# Editing an antibody Fv against a Spartinivicinus nuclear transport factor 2 family protein

Target, a nuclear transport factor 2 family protein from Spartinivicinus (possibly one domain of it): MPAVNYEEILTTFKARYLSLNSHNLNQLSIMYTDNVVFIDPVNKFTNVASLQNYFEALYQNLTSCTFKFEEETYINPQGVATIPWQLTYSHLKLNGNQPIQLNGISLVKFLENGKAFYHQDYFDLGSMLYEHIPVLGYLVKKLKHNI

Starting Fv, numbered sequentially along each chain: VH: DVQLQESGPSLVKPSQTLSLTCSVTGDSITSDLWSWIRKFPGNRLEYMGYVDYSGKSYYNPSLKSRISITRDTSKNQYYLDLNSVTTEDTATYYCANDDPDYWGQGTLVTVSA VL: DIVLTQSPATLSVTPGNSVSLSCRASQSIELNFHWYQQKSHESPRLLIKYAKFRSSGIPSRFRGRGRGTRFRLSINSVETEDFGMYFCQQLFQQPYTFGGGTKLEIK

Predicted starting complex, target first:
Amino acid sequence: MPAVNYEEILTTFKARYLSLNSHNLNQLSIMYTDNVVFIDPVNKFTNVASLQNYFEALYQNLTSCTFKFEEETYINPQGVATIPWQLTYSHLKLNGNQPIQLNGISLVKFLENGKAFYHQDYFDLGSMLYEHIPVLGYLVKKLKHNI
Amino acid sequence: DVQLQESGPSLVKPSQTLSLTCSVTGDSITSDLWSWIRKFPGNRLEYMGYVDYSGKSYYNPSLKSRISITRDTSKNQYYLDLNSVTTEDTATYYCANDDPDYWGQGTLVTVSA
Amino acid sequence: DIVLTQSPATLSVTPGNSVSLSCRASQSIELNFHWYQQKSHESPRLLIKYAKFRSSGIPSRFRGRGRGTRFRLSINSVETEDFGMYFCQQLFQQPYTFGGGTKLEIK
Repeated sequence: MPAVNYEEILTTFKARYLSLNSHNLNQLSIMYTDNVVFIDPVNKFTNVASLQNYFEALYQNLTSCTFKFEEETYINPQGVATIPWQLTYSHLKLNGNQPIQLNGISLVKFLENGKAFYHQDYFDLGSMLYEHIPVLGYLVKKLKHNI
Repeated sequence: DVQLQESGPSLVKPSQTLSLTCSVTGDSITSDLWSWIRKFPGNRLEYMGYVDYSGKSYYNPSLKSRISITRDTSKNQYYLDLNSVTTEDTATYYCANDDPDYWGQGTLVTVSA
Repeated sequence: DIVLTQSPATLSVTPGNSVSLSCRASQSIELNFHWYQQKSHESPRLLIKYAKFRSSGIPSRFRGRGRGTRFRLSINSVETEDFGMYFCQQLFQQPYTFGGGTKLEIK
């Protein structure tokens, strides 16, 4: 049986993330299992379809978005990865539409077929924004008036 | 394992619509992204577009809305329609999955009067 | 569109010798980059995924490297079965694009 190459899996996952834009978010269904658990500081999703809807809404509200992975990414023999990252984004109603930098780290767990079944984002709100409007929370507050 | 097979006419007249079918076996068409890629005489490859698991399509802007990629999940097939063809659309047409790592055998389509 | 420029256009080699093929991107594509081989009358065959990972069944004499805008494919001790066309592809930005190809032929 060929050994699982988790370095390739991690590299592929990061490469797909760097290419994401508002026109190719259907790539999420290739990157994640159908029943993925995706967690960030303000949300939890338990399927890839809901996650795609979430990303679609995020991209609609941003005027710019640049994502960068740190060099210190690691994956263990069980397919558990830690992935430090930096996000620079702008939004018309935040920080006067000036760039905001968000540093974070993701814990991602992969199946041997390369799909992630668990993804949790941790990020530092203190370096960017007051309180209840992190990148993810901003969207939730906007949608709250429409639900 | 996964196999893709192109079918359709090998000769199409200018101004007509080129229509091809890709039959997929060994996997469900709803489990991947499915592409059309063509190779012109002279070895130039062009990525034409794809249809995703939900039926949404992406098209290369160079094809200027002449292209349609659709699917039929009950037949496990997806399709290429290319309108208003000219002799410059003469090429070998391939169907393929994402990456792509599975390719059909290719079908030569000649556009001539 | 992102342009991929392959060089050389043709590479003549005696079997047993080693060669290196180049592909340059017009902007950074990180590692979103594949190499393909296409022999006469065959479909393209994926050789190297994401710049450096050999696809299943690809002999170890094929080695990819590079990141960003410059990529290379090395073939150590070329065998007669290796002659044919080699294409690079970027998958960073739609539309995905291919290089113009390098023909590897017997010297």

All structures and binding effects here were computed, not measured, so they remain predictions however plausible they look.

## Design 1

Editing D to E at VH position 98 and N to F at VL position 32 was predicted to weaken binding greatly. In the parent, VH D98 formed a salt bridge with target R16 and lay against target I30, while VL N32 hydrogen-bonded to the backbone of target A15. Glutamate keeps the charge but reaches farther, and phenylalanine cannot make that hydrogen bond. The design could not be placed reliably on the target, so these explanations were tentative. The starting Fv remained the parent.

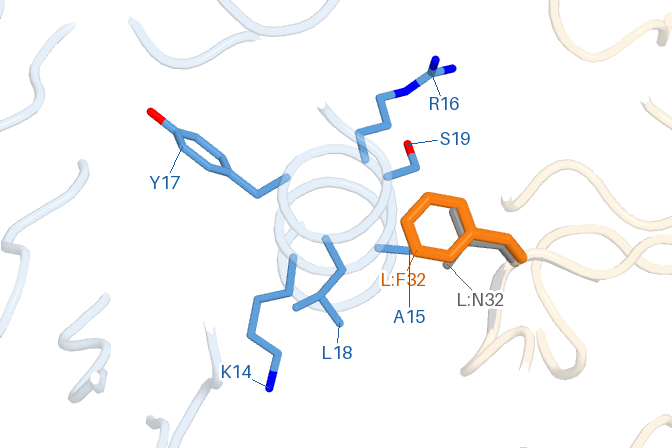
VL N to F at position 32, overlaid on the parent's pose near target A15 and R16, with the old side chain gray, the new one orange and target residues blue. The close-ups each come from a single predicted structure, whose polar contacts are dashed; a bond that most other predictions lack is treated as absent in the text.

## Design 2

Two VL edits, E to I at position 30 and F to R at position 53, were expected to hurt badly. VL E30 had rested on target L18, and the VL F53 ring on helix residues E7, E8 and T11 of the target. Arginine might seem suited to those glutamates, but it gives up a flat packing surface. No dependable binding mode emerged, and both edits were dropped.

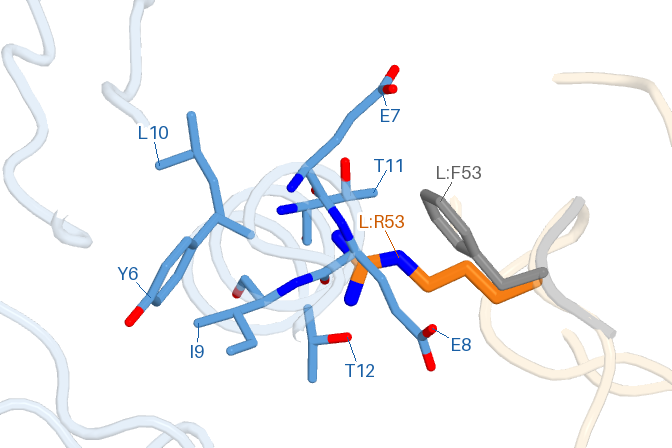
VL F to R at position 53, overlaid on the parent's pose near target E7, E8 and T11.

## Design 3

With Y to W at VL position 50 and L to I at VL position 91, the modelled interaction got much weaker. VL Y50 had packed against target T12 and A15, whereas VL L91 only grazed target S19. The larger indole may have fitted poorly against the helix, though the new pose was too uncertain to tell. The parent was kept.

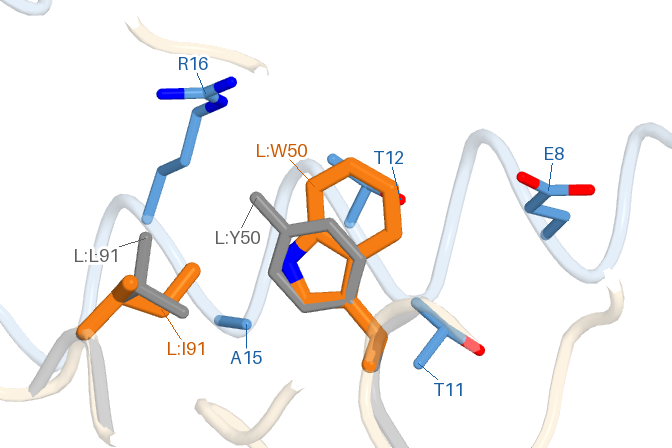
VL Y to W at position 50 and L to I at position 91, overlaid on the parent's pose near target T12, A15 and R16.

## Design 4

Pairing K to V at VL position 49 with F to R at VL position 53 was predicted to destabilize the complex severely. Valine could not replace the salt bridge from framework residue VL K49 to target E8, and the neighboring ring was removed as well. The position of the Fv was again unresolved, and neither edit was retained.

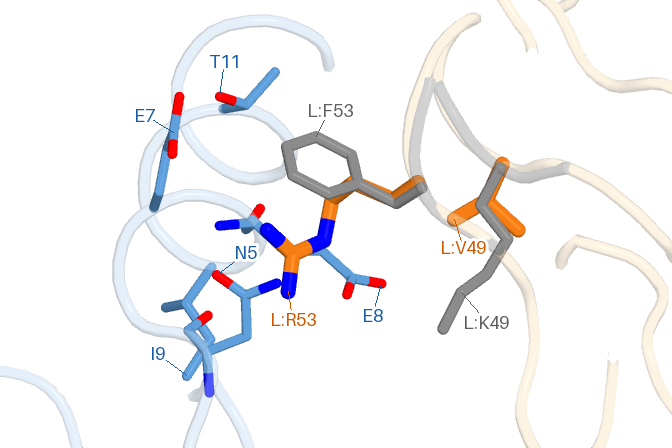
VL F to R at position 53 and K to V at position 49, overlaid on the parent's pose near target E7, E8 and T11.

## Design 5

This design combined D to M at VH position 99 with three VL edits: L to A at position 31, Y to L at position 50 and K to L at position 52. Predicted binding weakened sharply. The parent's salt bridges from VH D99 to target R16 and from VL K52 to target E7 were no longer possible, and the VL Y50 ring was gone. Nonpolar side chains probably suited these charged partners poorly, but no credible pose was available to check. The parent stood.

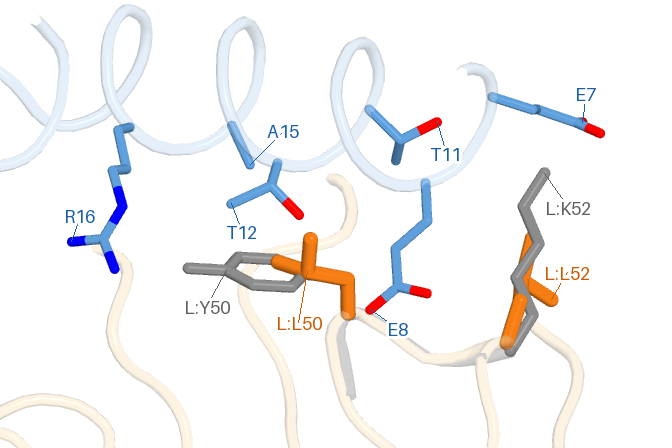
VL Y to L at position 50 and K to L at position 52, overlaid on the parent's pose near target E7, T12 and A15.

## Design 6

The edits S to K at VH position 54 and F to M at VL position 92 were predicted to strengthen binding. VL M92 covered target L18 and S19 just as phenylalanine had, perhaps fitting more easily because it is flexible. VH K54 only brushed target Q52, while VH Y50 gained packing against target N26. These small shifts did not clearly explain the gain. The design became the parent.

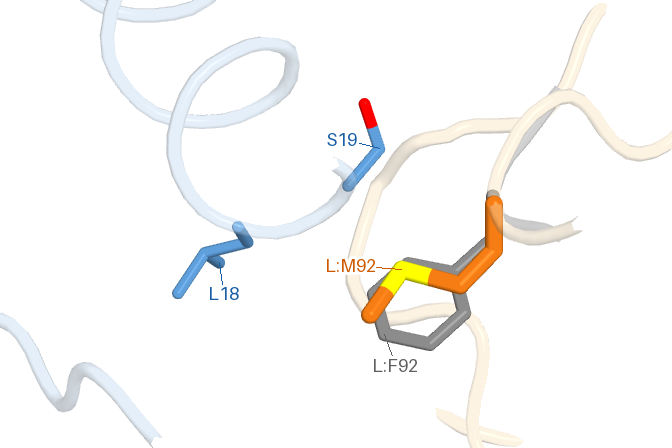
VL F to M at position 92, with target L18 and S19.

## Design 7

The modelled interaction got stronger after two VH edits, L to F at position 33 and Y to K at position 53. Leucine had reached only target I30, but the broader VH F33 also covered N26 and Q27. VH K53 kept the packing on target S29 and hydrogen-bonded to its backbone, giving up tyrosine's contacts with target N26 and Q52.

Elsewhere, VL Y50 gained a hydrogen bond to target R16, and VH Y50 lost its packing on target N26. The gains apparently outweighed the losses and any repulsion between VH K53 and nearby target K115. Both edits were carried forward.

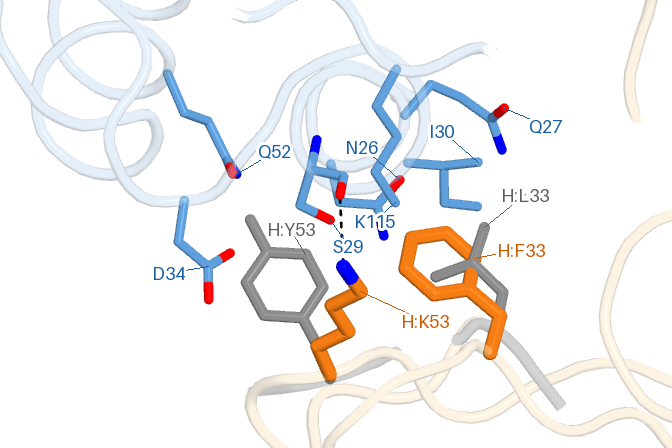
VH Y to K at position 53 and L to F at position 33, with target N26, Q27, S29, I30 and K115.

## Design 8

Changing I to V at VL position 29 and Q to D at VL position 94 left predicted binding essentially unchanged. VL position 29 had no lasting target contact either way. VL Q94 had skimmed target loop residues H23 and N24, and aspartate skimmed only N24. A new hydrogen bond from VH Y58 to target N26 brought no evident net benefit, and design 7 stayed the parent.

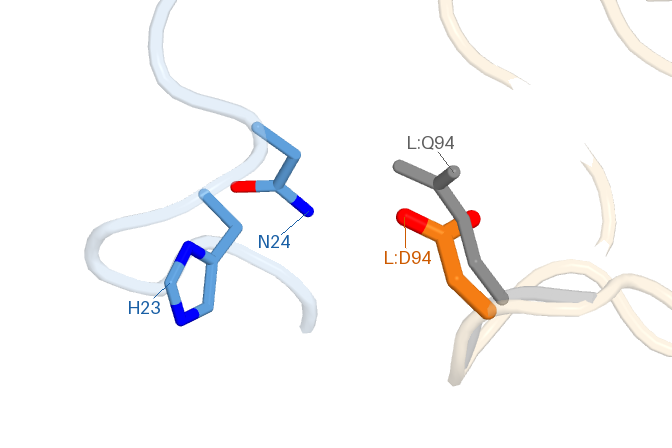
VL Q to D at position 94, with target H23 and N24.

## Design 9

F to Y at VH position 33, together with Y to F at VL position 96, was expected to hurt substantially. VH Y33 hydrogen-bonded to target S29 and the N26 backbone, but of the former packing it kept only target I30. VL F96 lost tyrosine's light touch on target Q27. Around target N26, VH D52 lost packing and VH Y58 gained a hydrogen bond. The new polar contacts seemingly failed to repay the lost packing, so the parent was kept.

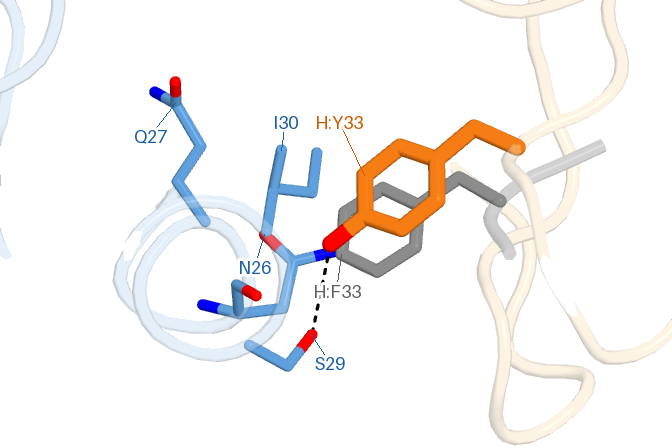
VH F to Y at position 33, with target N26, Q27, S29 and I30.

## Design 10

A large destabilization of the complex was predicted for D to L at VH position 52 with M to Q at VL position 92. Leucine could not reproduce the hydrogen bond from VH D52 to target N26, and glutamine offered target L18 a more polar partner than methionine. Either could have mattered, as the model settled on no reliable arrangement. Both edits were discarded.

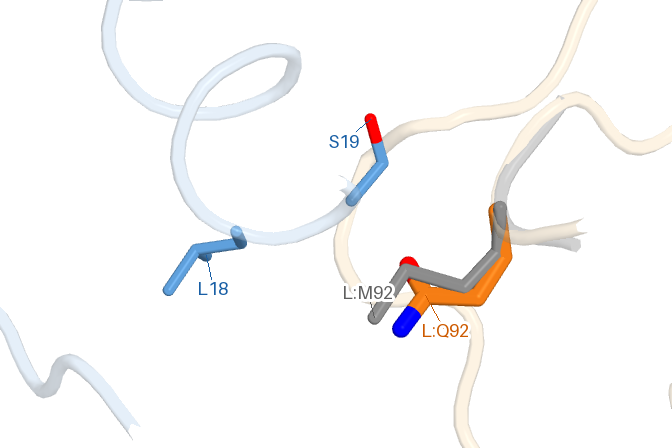
VL M to Q at position 92, overlaid on the parent's pose near target L18 and S19.

## Design 11

The VH edits were Y to S at position 50 and D to Y at position 52, and the VL edits were L to I at position 31 and F to W at position 53. The modelled interaction became far weaker. Both VH residues had hydrogen-bonded to target N26, and swapping large for small and small for large may have disrupted that geometry. Tryptophan also added bulk where VL F53 had met target E7, E8 and T11. The pose was uncertain, and design 7 remained the parent.

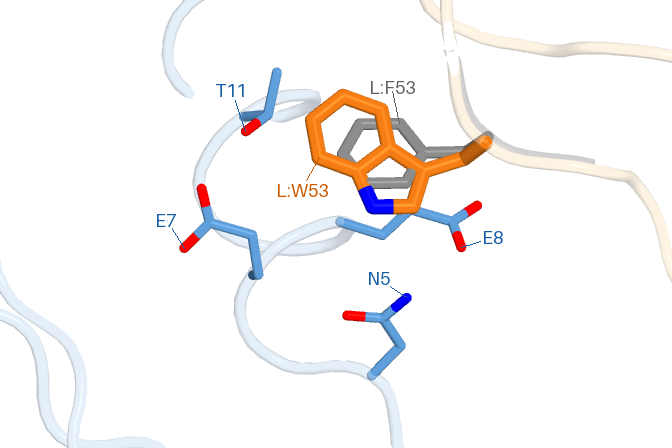
VL F to W at position 53, overlaid on the parent's pose near target E7, E8 and T11.

## Design 12

Three VH edits (K to S at position 54, K to N at position 56 and D to F at position 98) plus L to T at VL position 91 were predicted to stabilize the complex. VH F98 packed on target Q27 in place of aspartate's salt bridge to target R16. VH D99 still paired with that arginine, which may have made the trade affordable.

Neither VH S54 nor VH N56 held a target contact, VL T91 still only grazed target S19, and VH D52 lost packing on target N26 but kept its hydrogen bond. The new ring was a plausible contributor, though it was not tested alone. All four edits entered the new parent.

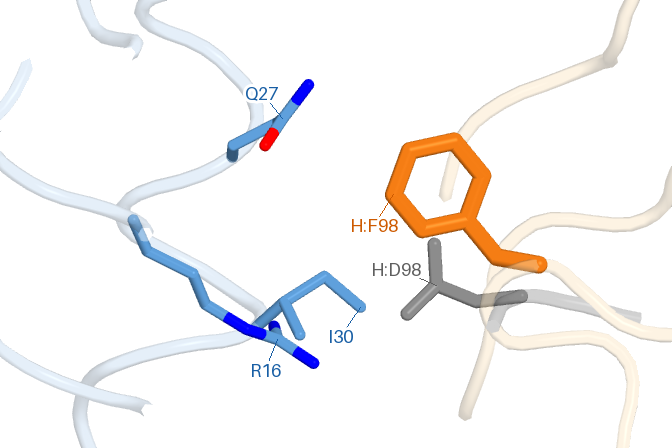
VH D to F at position 98, with target R16, Q27 and I30.

## Design 13

D to L at VH position 52 came with three VL edits: Y to F at position 50, F to Y at position 53 and Y to I at position 96. The set was predicted to weaken binding markedly. VH L52 and VL F50 packed on target N26 and R16, respectively, where their predecessors had hydrogen-bonded. VL I96 lost the hydrogen bond to target Q27, and VL Y53 gained one to target T11 but left E7.

VH Y50 and VH K53 also lost their hydrogen bonds to target N26 and S29. This broad loss of polar contacts probably contributed, and design 12 remained the parent.

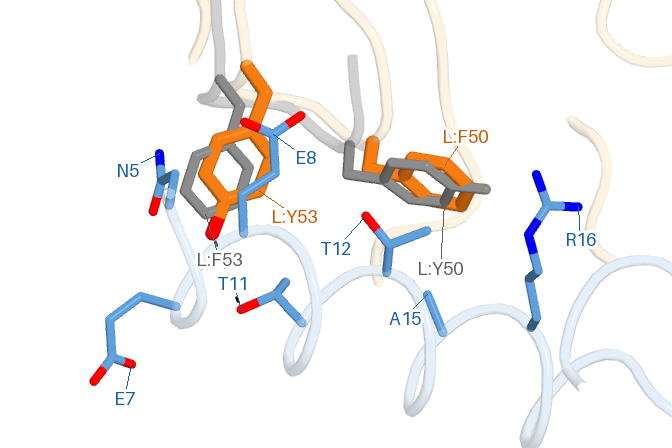
VL F to Y at position 53 and Y to F at position 50, with target E7, E8, T11, T12, A15 and R16.

## Design 14

In VH, D to L at position 32, D to L at position 52 and F to Y at position 98 accompanied Y to T at VL position 50. Together they were expected to hurt considerably. VL T50 packed on target T11 and hydrogen-bonded to T12, but reached neither A15 nor R16. VH L52 again lacked the hydrogen bond to target N26, VH Y98 packed on target I30 instead of Q27, and VH L32 lost a faint contact with I30.

VH F33 and VH K53 also came away from target N26 and S29, respectively, suggesting a looser fit on that helix. None of the edits was kept.

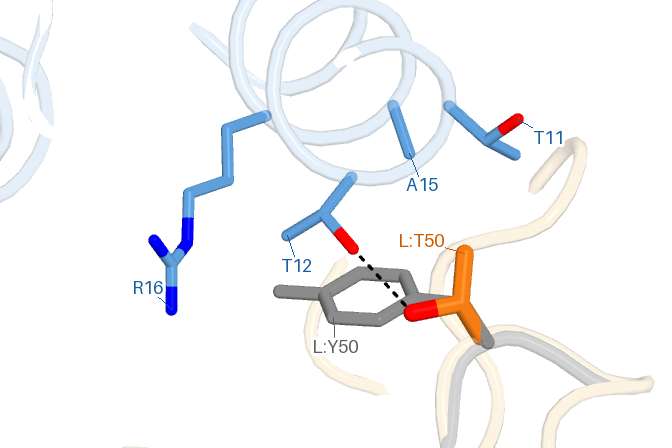
VL Y to T at position 50, with target T11, T12, A15 and R16.

## The resulting Fv

Design 12 was the best overall, with a confidently modelled interface and much stronger predicted binding than the start. It carried VH F33, K53, N56 and F98, and VL T91 and M92.

Final sequence: VH: DVQLQESGPSLVKPSQTLSLTCSVTGDSITSDFWSWIRKFPGNRLEYMGYVDKSGNSYYNPSLKSRISITRDTSKNQYYLDLNSVTTEDTATYYCANFDPDYWGQGTLVTVSA VL: DIVLTQSPATLSVTPGNSVSLSCRASQSIELNFHWYQQKSHESPRLLIKYAKFRSSGIPSRFRGRGRGTRFRLSINSVETEDFGMYFCQQTMQQPYTFGGGTKLEIK

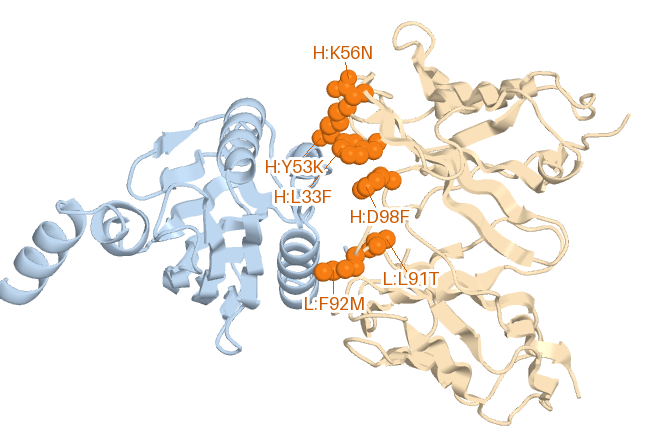
The whole final complex, with the target pale blue, the Fv pale orange and side chains that differ from the start as orange spheres.

## What the predictions favored

Because edits always came in groups, preferences at single positions were inferences. Along target N26 to I30, the predictions favored phenylalanine packing at VH positions 33 and 98, alongside hydrogen bonds from VH Y50 and D52 to N26, VL Y96 to Q27, and VH K53 to the S29 backbone.

Along target E7 to S19, they favored opposite charges, with VL K49 facing E8 and VH D99 facing R16. VL F53 and Y50 laid rings against the helix, the tyrosine also hydrogen-bonding to R16. VL N32 supplied a small polar partner for the A15 backbone, while VL E30 and flexible, nonpolar VL M92 covered L18.

The predictions argued against designs that replaced VH D52, VL Y50 or VL F53, put tyrosine in place of VH F33 or F98, or made the charged partners of target E8 and R16 nonpolar at VL position 49 or VH position 99. Overall, they favored broader packing that left most of the existing hydrogen bonds intact.